The target is the bacterial heme ABC exporter ATP-binding protein CcmA.

Target sequence: MLEVKGISKHYKNKQILNGISFAAGPGQCVGIAGGNGCGKTTLLSILAGVNRPDRGSICFDGMEAVGNRKVFERNAAYVPQENPLIPELTARDNYRLWFKGDKAELERDLEEGVGKFLGLTEFLGTPAGKLSGGQKKRLSIASALSNQASLLIMDEPGAALDLEAKEEILTYIRNYLKNGGTVILTSHETQELSICTKLFVMKKGLLMPVTEKLSAAELVLLF

Starting minibinder: SEERIAKIVLRFFERKGKKLSKEERKKLKKLSLKDLVKIYKKYYRSRRSGKILDRIVKKFLKKKR

The two are predicted to dock like this:
């Protein structure tokens, strides 16, 4: 259970986040839409423990994470928009750098775990620099989930992916939610937003709930 | 092997880093793969600029004393 209360953040003279509060629990997907530069990436980085808020609290099952890096590391998996891969290493070697476990545990994961369900076995020997965008994204998600986090945070996960690759990512997200995971994602695409159980538009550093089904054009008008 | 992976990670740091001294580079090359992975993970969870990588490396090397 994620509880976010009064998160504020400024850079220099500009207030980027103005006291954001929301909650998300098992099986819930929170979608955040908004115009470029409105603070979505800043919020996601704070929720992942990559960036520090000026004020507010973030609790995982009642445990405060702000100022407590290990709480973030146990509870949150962060997939930034750019994939965090070392291009000269194979997909296997990239995954192993993140994987918490011995060789047998890694092989089991590739047979029946996150690595299996994201299809890493199809390209284990390929250098990460030669992977498709969809393959890079799947490798990035698997690597982020190596800590077995209950919260998956993704910054525009379908950006620059073709339709088939997007659907593969969404299929995994649906299964993650079904198994009790929690997802926070940013997007402006109706395909990705359609899997969200809660939808917000970010404007002026605040989250505005969207309780009606809106087209992409209608959603953009709220930015 | 770990030695091969460590060399590749070191080359990645050299491409991304901008202002490490010769002494700092020598110390970096002596780190185990385990230590290099710690630096990489901190870099990955940052804004991932070369300036930030340099800062992480310098801070890590001071702690190893």
């Amino acid at each position: 259970m994620l509880e976010v209360k009064g998160i504020s953040k400024h850079y220099k003279n500009k207030q980027i986040l103005n006291g954001i509060s929301f909650a998300a629990g098992p099986g819930q997907c929170v979608g955040i839409a908004g115009g470029n530069g409105c603070g979505k990436t800043t919020l996601l980085s704070i929720l992942a423990g990559v960036n520090r808020p000026d004020r507010g609290s973030i609790c995982f099952d009642g445990m405060e994470a702000v100022g407590n890096r290990k709480v973030f590391e146990r509870n949150a998996a962060y997939v930034p928009q750019e994939n965090p891969l070392i291009p000269e290493l194979t997909a296997r070697d990239n995954y192993r750098l993140w994987f918490k476990g011995d060789k047998a545990e890694l092989e089991r994961d590739l047979e029946e775990g996150v690595g299996k369900f994201l299809g890493l076995t199809e390209f284990l020997g390929t250098p990460a620099g030669k992977l498709s965008g969809g393959q890079k994204k799947r490798l990035s998600i698997a690597s982020a989930l190596s800590n077995q986090a209950s919260l998956l945070i993704m910054d525009e996960p379908g950006a620059a992916l073709d339709l088939e690759a997007k659907e593969e990512i969404l299929t995994y997200i649906r299964n993650y939610l079904k198994n009790g995971g929690t997802v926070i994602l940013t997007s402006h695409e109706t395909q990705e937003l359609s899997i969200c159980t809660k939808l917000f538009v970010m404007k002026k550093g605040l989250l505005m709930p969207v309780t009606e089904k809106l087209s992409a054009a209608e959603l953009v008008l709220l930015f | 092997s770990e030695e091969r992976i460590a060399k590749i990670v070191l080359r990645f740091f050299e491409r991304k880093g901008k202002k490490l001294s010769k002494e700092e580079r020598k110390k970096l090359k002596k780190l185990s793969l385990k230590d290099l992975v710690k630096i990489y993970k901190k870099y990955y969870r940052s804004r991932r600029s070369g300036k930030i990588l340099d800062r992480i490396v310098k801070k890590f090397l001071k702690k190893k004393r």

All structures and effects on binding described here are computational predictions, not measurements.

## Mutant 1: F12R, V37Y, R45M

The starting design served as the first template. Its F12 lay against the target's I86 and P87, while V37 touched target L97 and R45 touched target V50. Mutating all three ranked lower, and the mutant could not be placed reliably on the target. Putting a charge on a hydrophobic contact at position 12 may have hurt, as may the extra bulk at 37.

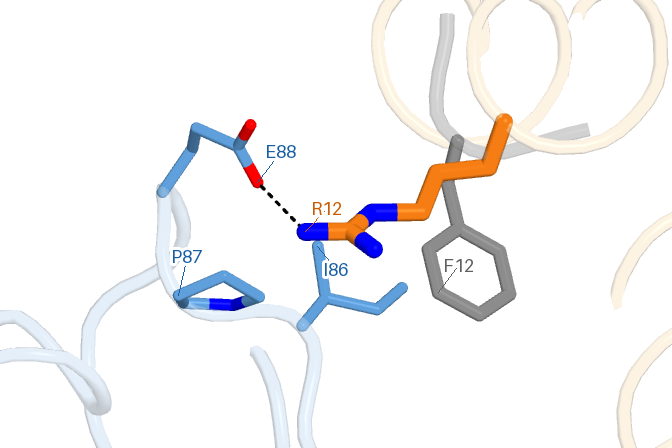
F12R beside target I86, P87 and E88, with the old side chain in gray, the new one in orange and target residues in blue. Here and below, any dashes link polar atoms that lie close in one sampled model; only those that persist from model to model count as bonds in the text.

## Mutant 2: I8G, F12Y, R15D, Y44F

In the binder's first helix, I8 touched target E88 and L89, F12 met I86 and P87, and R15 formed a salt bridge with E88. In the third helix, Y44 rested on target P80, P84 and W98. The mutant ranked lower, with no dependable binding mode. Glycine removes a packing side chain and tends to weaken helices, and aspartate could repel E88, but neither was tested alone.

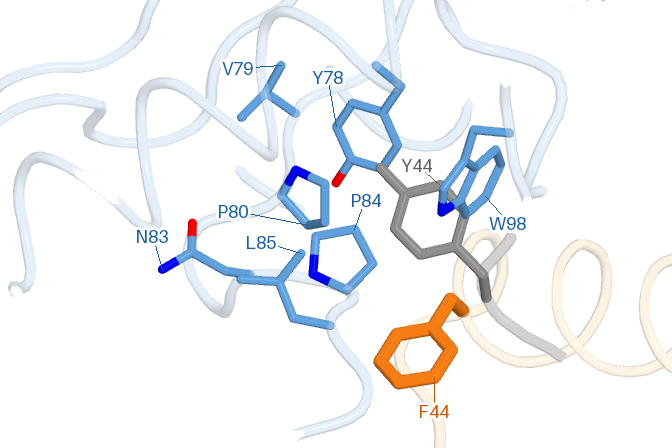
Y44F among target residues including P80, P84 and W98.

## Mutant 3: V9S, K41I, Y44F, S46E

Binder V9 touched target I86, and K41 lay against target W98 while hydrogen bonding to the backbone of L97. Y44 covered the target's P80, P84 and W98, and S46 grazed its V50. This combination ranked far lower and left the binder's placement uncertain. Serine offers less hydrophobic surface than valine, and isoleucine cannot make lysine's hydrogen bond, so either might have contributed.

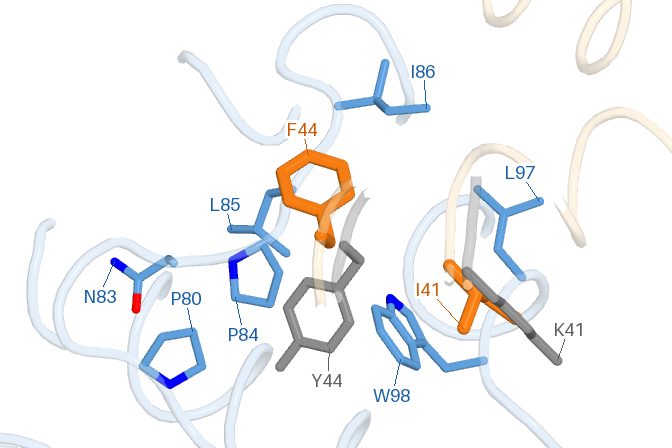
Y44F and K41I near target P84, L97 and W98.

## Mutant 4: R15V

This single mutation replaced the binder arginine that paired with target E88. The ranking was essentially unchanged, and the template stayed. V15 made no lasting contact with the target, which suggests that the salt bridge was worth little. Exposed charge pairs often are, because water competes for both partners.

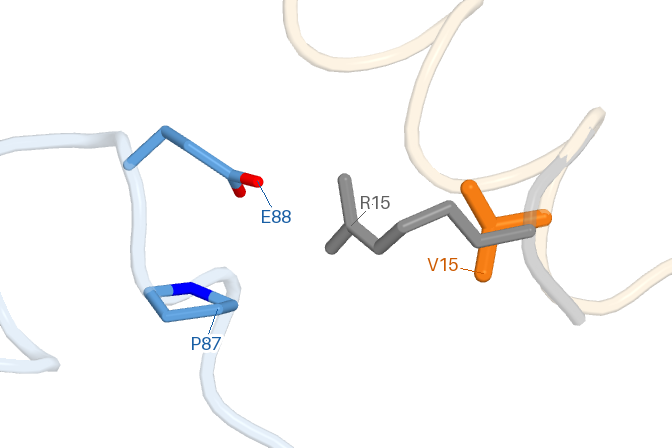
R15V beside target P87 and E88.

## Mutant 5: R4Q, I5Q, Y44I, R45Y

Binder R4 formed a salt bridge with target D93, and I5 sat against L89 and D93. Further along, Y44 touched target P80, P84 and W98, and R45 touched V50. Together the mutations ranked lower.

Q4 lost contact, while Q5 hydrogen bonded to D93 but left L89. I44 kept P84 and W98 without reaching P80, and Y45 spread across V50, Y78 and W98. The new contacts apparently did not make up for the losses.

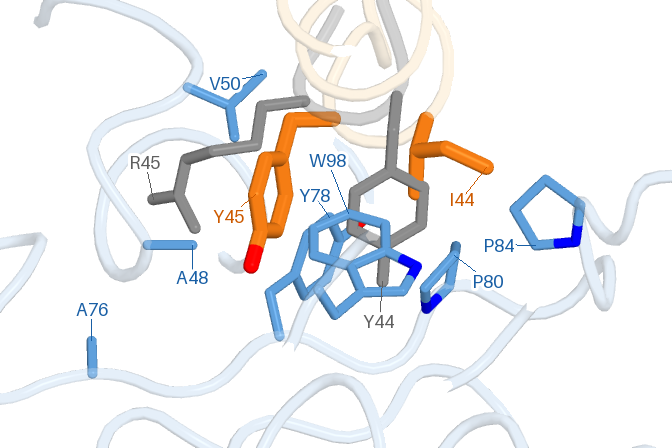
Y44I and R45Y with target V50, Y78, P80, P84 and W98.

## Mutant 6: F12Y, R47E, K58Q

Of these binder residues, only F12 had steady partners, the target's I86 and P87. R47 lay in a loop and K58 in the fourth helix. The mutant ranked higher and became the template.

Y12 kept the same partners, E47 brushed target Y11, V50 and N51, and Q58 made no steady contact. These small changes do not clearly explain the gain. They do show that F12Y, also present in mutant 2, could be accommodated.

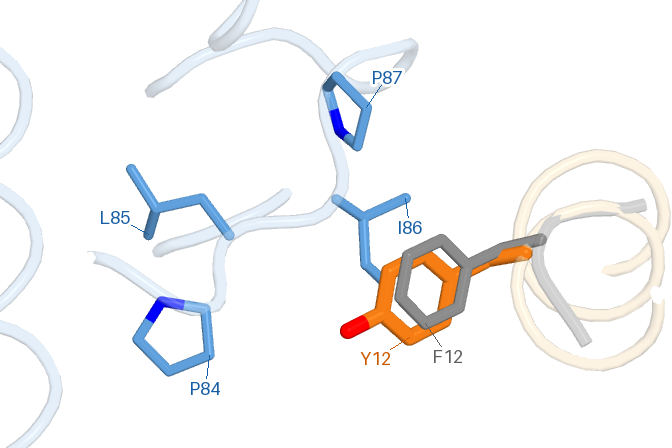
F12Y beside target P84, L85, I86 and P87.

## Mutant 7: Y44W

In the new template, binder Y44 touched target P80, P84 and W98 and hydrogen bonded to the backbone of Y78. Tryptophan ranked higher, so it was carried forward.

W44 gave up that hydrogen bond but extended its contacts to target E82 and N83. The broader ring probably covered this loop surface better. Elsewhere, binder Y12 lost target P87 and binder R48 lost P84, while binder K42 moved away from the similarly charged target R69.

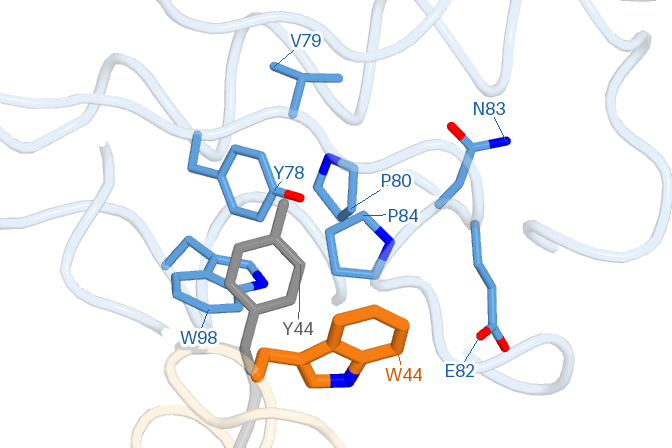
Y44W with target P80, E82, N83, P84 and W98.

## Mutant 8: Y12M

Binder Y12 now rested on target I86. Swapping it for methionine sent the design far lower in the ranking. M12 still touched I86, but binder Y40 lost target L97 and binder W44 lost P80. A flat, rigid ring may support the surrounding interface in a way that a flexible chain cannot.

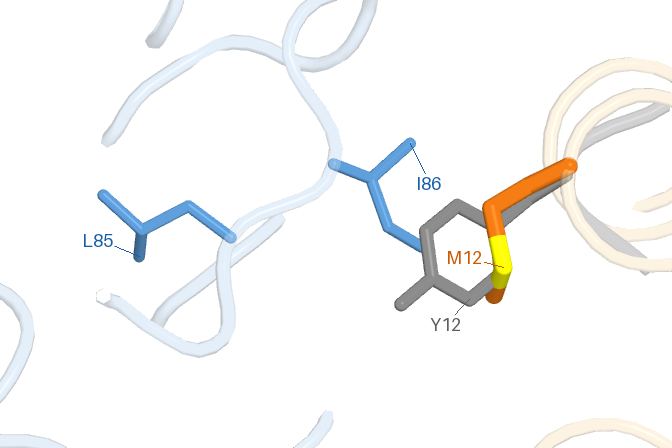
Y12M beside target L85 and I86.

## Mutant 9: I5Y

The binder's I5 sat against target L89 and D93. With tyrosine there, the mutant ranked far lower. Y5 kept both partners and even added a hydrogen bond to D93, although binder W44 lost target P80. The local contacts do not explain the drop. Possibly the ring was too bulky and disturbed how the binder sat.

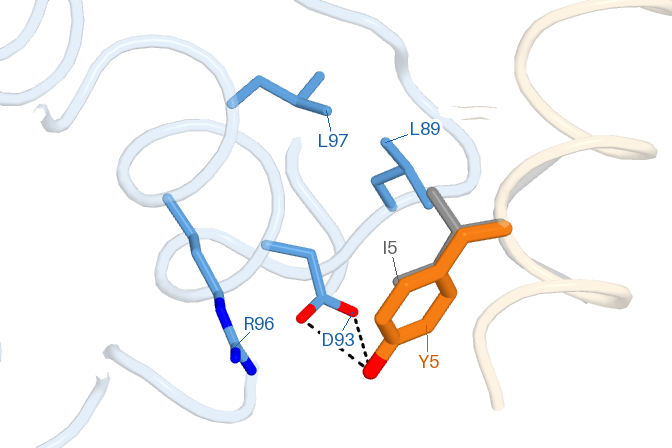
I5Y with target L89, D93, R96 and L97.

## Mutant 10: I5W, W44F, S46E

Binder I5 touched target L89 and D93, W44 spanned P80, E82, N83, P84 and W98, and S46 lightly met V50. The result ranked far lower, and no convincing arrangement of the complex emerged. A large ring at position 5 and a smaller one at 44 both ran against the preferences suggested by the single mutations.

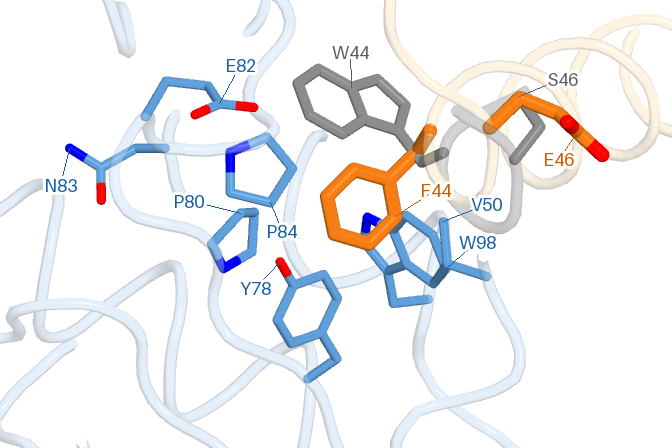
W44F and S46E near target V50, P80, P84 and W98.

## Mutant 11: Y12Q, K16L, Y40F, E47L

Binder Y40 hydrogen bonded to the backbone of target P84 and nestled against I86, L97 and W98. Y12 touched target I86, K16 grazed E82, and E47 hydrogen bonded to N51 in this template. The mutant fell far lower in the ranking.

F40 lost the hydrogen bond and L97. Q12 still reached I86, L16 had no steady partner, and L47 only skimmed V50. Binder W44 also lost target E82. Removing the ring at 12 and the hydroxyl at 40 are both plausible causes.

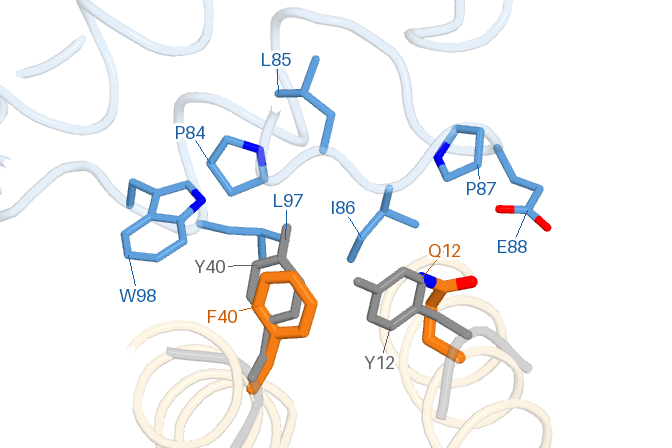
Y40F and Y12Q with target P84, I86, L97 and W98.

## Mutant 12: R15Q, Y40F, S46A, E47K

Here the binder's Y12 stayed, while Y40, with its bond to target P84, was again mutated. R15 had paired with target E88, S46 had brushed V50, and E47 had bonded to N51. This mutant ranked lower.

F40 again lost the P84 bond and L97, and Q15 and A46 made no steady contacts. New salt bridges joined binder K47 to target E82 and binder R11 to target E88, but did not rescue the design. Since R15 had seemed dispensable, the missing hydroxyl is a likely suspect.

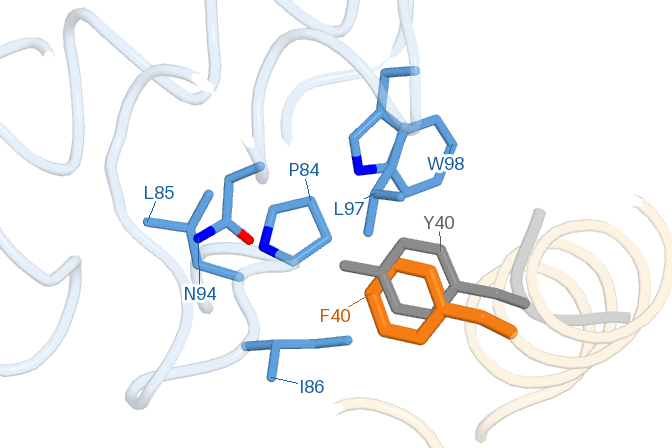
Y40F among target P84, I86, L97 and W98.

## Mutant 13: E2D, K41R, I52Q, V57I

Binder K41 lay along target W98 and hydrogen bonded to the backbone of L97. E2, I52 and V57 had no regular partners on the target. This set ranked higher, and all its mutations passed into the template.

R41 kept lysine's contacts and also bonded to the backbone of target F99, despite approaching the positive K100. D2 formed a salt bridge with target R96, while Q52 and I57 still made no steady contact. Binder R45 lost target E73, and E47 lost its bond to N51. Arginine's extra hydrogen bond donors may suit this stretch of backbone, though the credit cannot be assigned to one mutation.

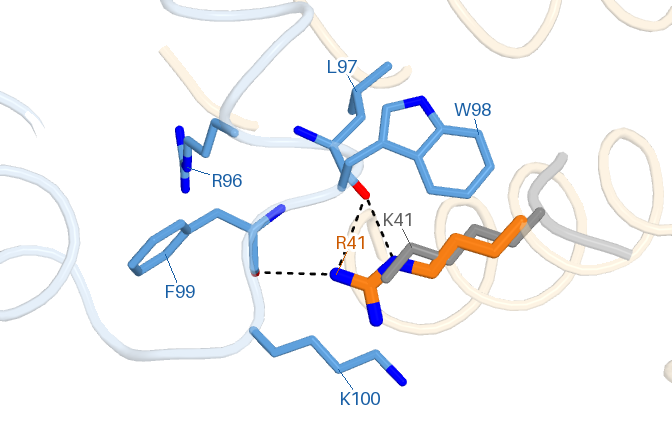
K41R beside target R96, L97, W98, F99 and K100.

## Mutant 14: Y40Q

The binder's Y40 still bonded to the backbone of target P84 and touched I86, L97 and W98. Glutamine ranked far lower. Q40 held on to W98 alone, and neighboring W44 lost target E82 and N83. Glutamine can donate hydrogen bonds, but it probably lacked the reach and hydrophobic surface needed here.

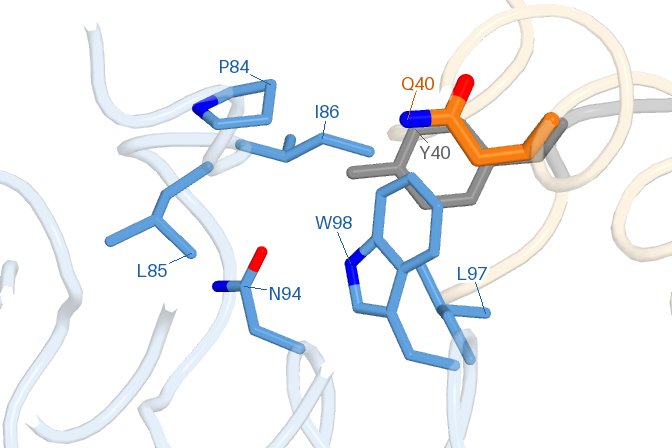
Y40Q among target P84, I86, L97 and W98.

## Mutant 15: K16G, R41Y, W44L, R45E

Binder R41 touched target W98 and bonded to the L97 and F99 backbone, and W44 covered E82, N83, P84 and W98. K16 grazed target E82, and R45 sat near the positive K100. The mutant ranked far lower, with no trustworthy placement on the target. Any benefit from a negative charge near K100 was presumably outweighed by the other changes, especially the loss of both arginine and tryptophan around W98.

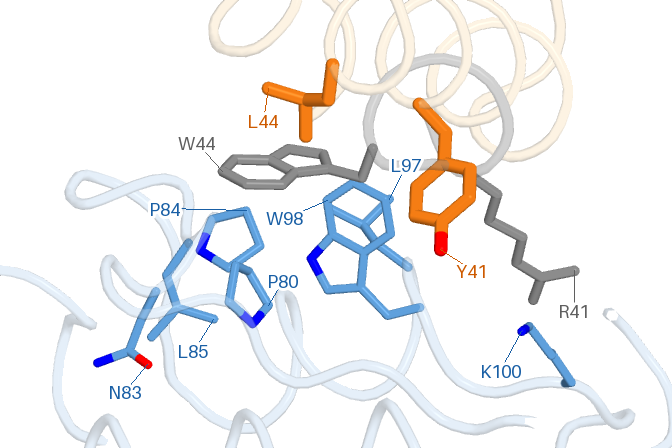
R41Y and W44L near target P84, L97, W98 and K100.

## Mutant 16: I8R, Y40G, R41G

Binder I8 touched target E88 and L89. Y40 and R41 both lay against target W98 and bonded to the target's backbone. Replacing them all ranked far lower.

The binder shifted, and the glycines made only glancing contact with W98. R8 kept L89 and bonded to the backbone of E88, but binder I5 lost L89, and W44 traded target E82 and N83 for A144. Adjacent glycines likely hollowed out the interface and may have loosened the helix.

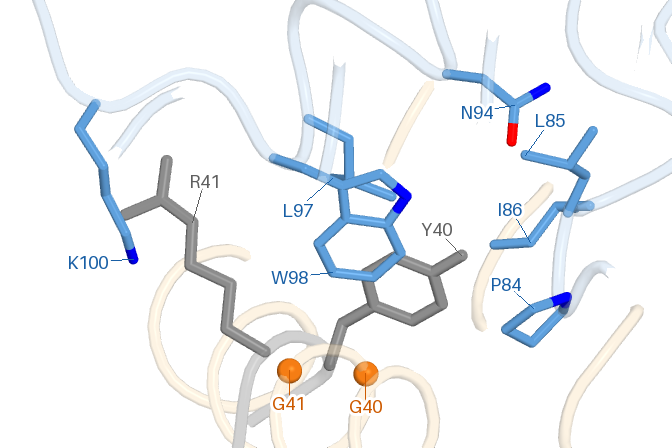
Y40G and R41G near target P84, I86, L97 and W98.

## The final design

Mutant 13 was the best design overall. It carried E2D, F12Y, K41R, Y44W, R47E, I52Q, V57I and K58Q, ranked far higher than the start, and had a confidently predicted interface.

Final sequence: SDERIAKIVLRYFERKGKKLSKEERKKLKKLSLKDLVKIYRKYWRSERSGKQLDRIIQKFLKKKR

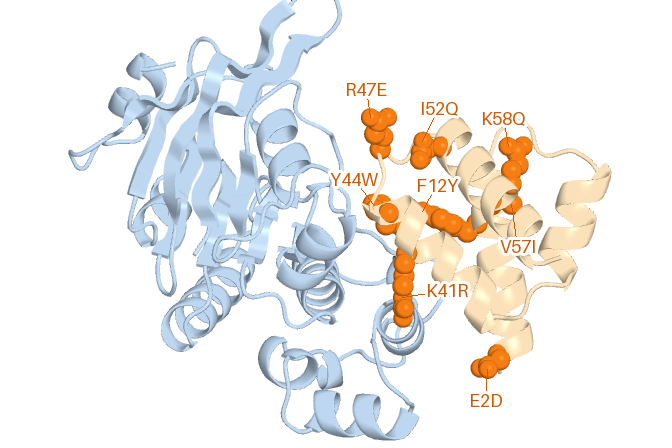
The final complex, with the target in pale blue, the binder in pale orange and side chains that differ from the start as orange spheres.

## What this target wants

The predictions favor a binder that covers the target's P84, I86, L97 and W98 with aromatic side chains and hydrogen bonds to the nearby backbone. The third helix did much of this. Position 40 favored tyrosine, whose ring met the hydrophobic patch while its hydroxyl reached the P84 backbone. Position 44 favored tryptophan. Arginine at 41 bonded to the L97 and F99 backbone, though it was never tested alone.

In the first helix, the predictions favor an aromatic ring at 12 against target I86, and isoleucine at 5 against L89. Binder I8 also touched L89, and V9 and V37 met L97, but these were mutated only in combinations. Salt bridges looked less dependable as a guide: binder D2 with target R96 accompanied a gain, while binder R15 with target E88 could be removed without a clear cost.

The predictions argue against large rings at 5, flexible replacements at 12, smaller side chains at 40 and 44, and glycines within the contact helices. An added hydrogen bond or salt bridge was no guarantee of stronger predicted binding, particularly when the aromatic contacts were disturbed.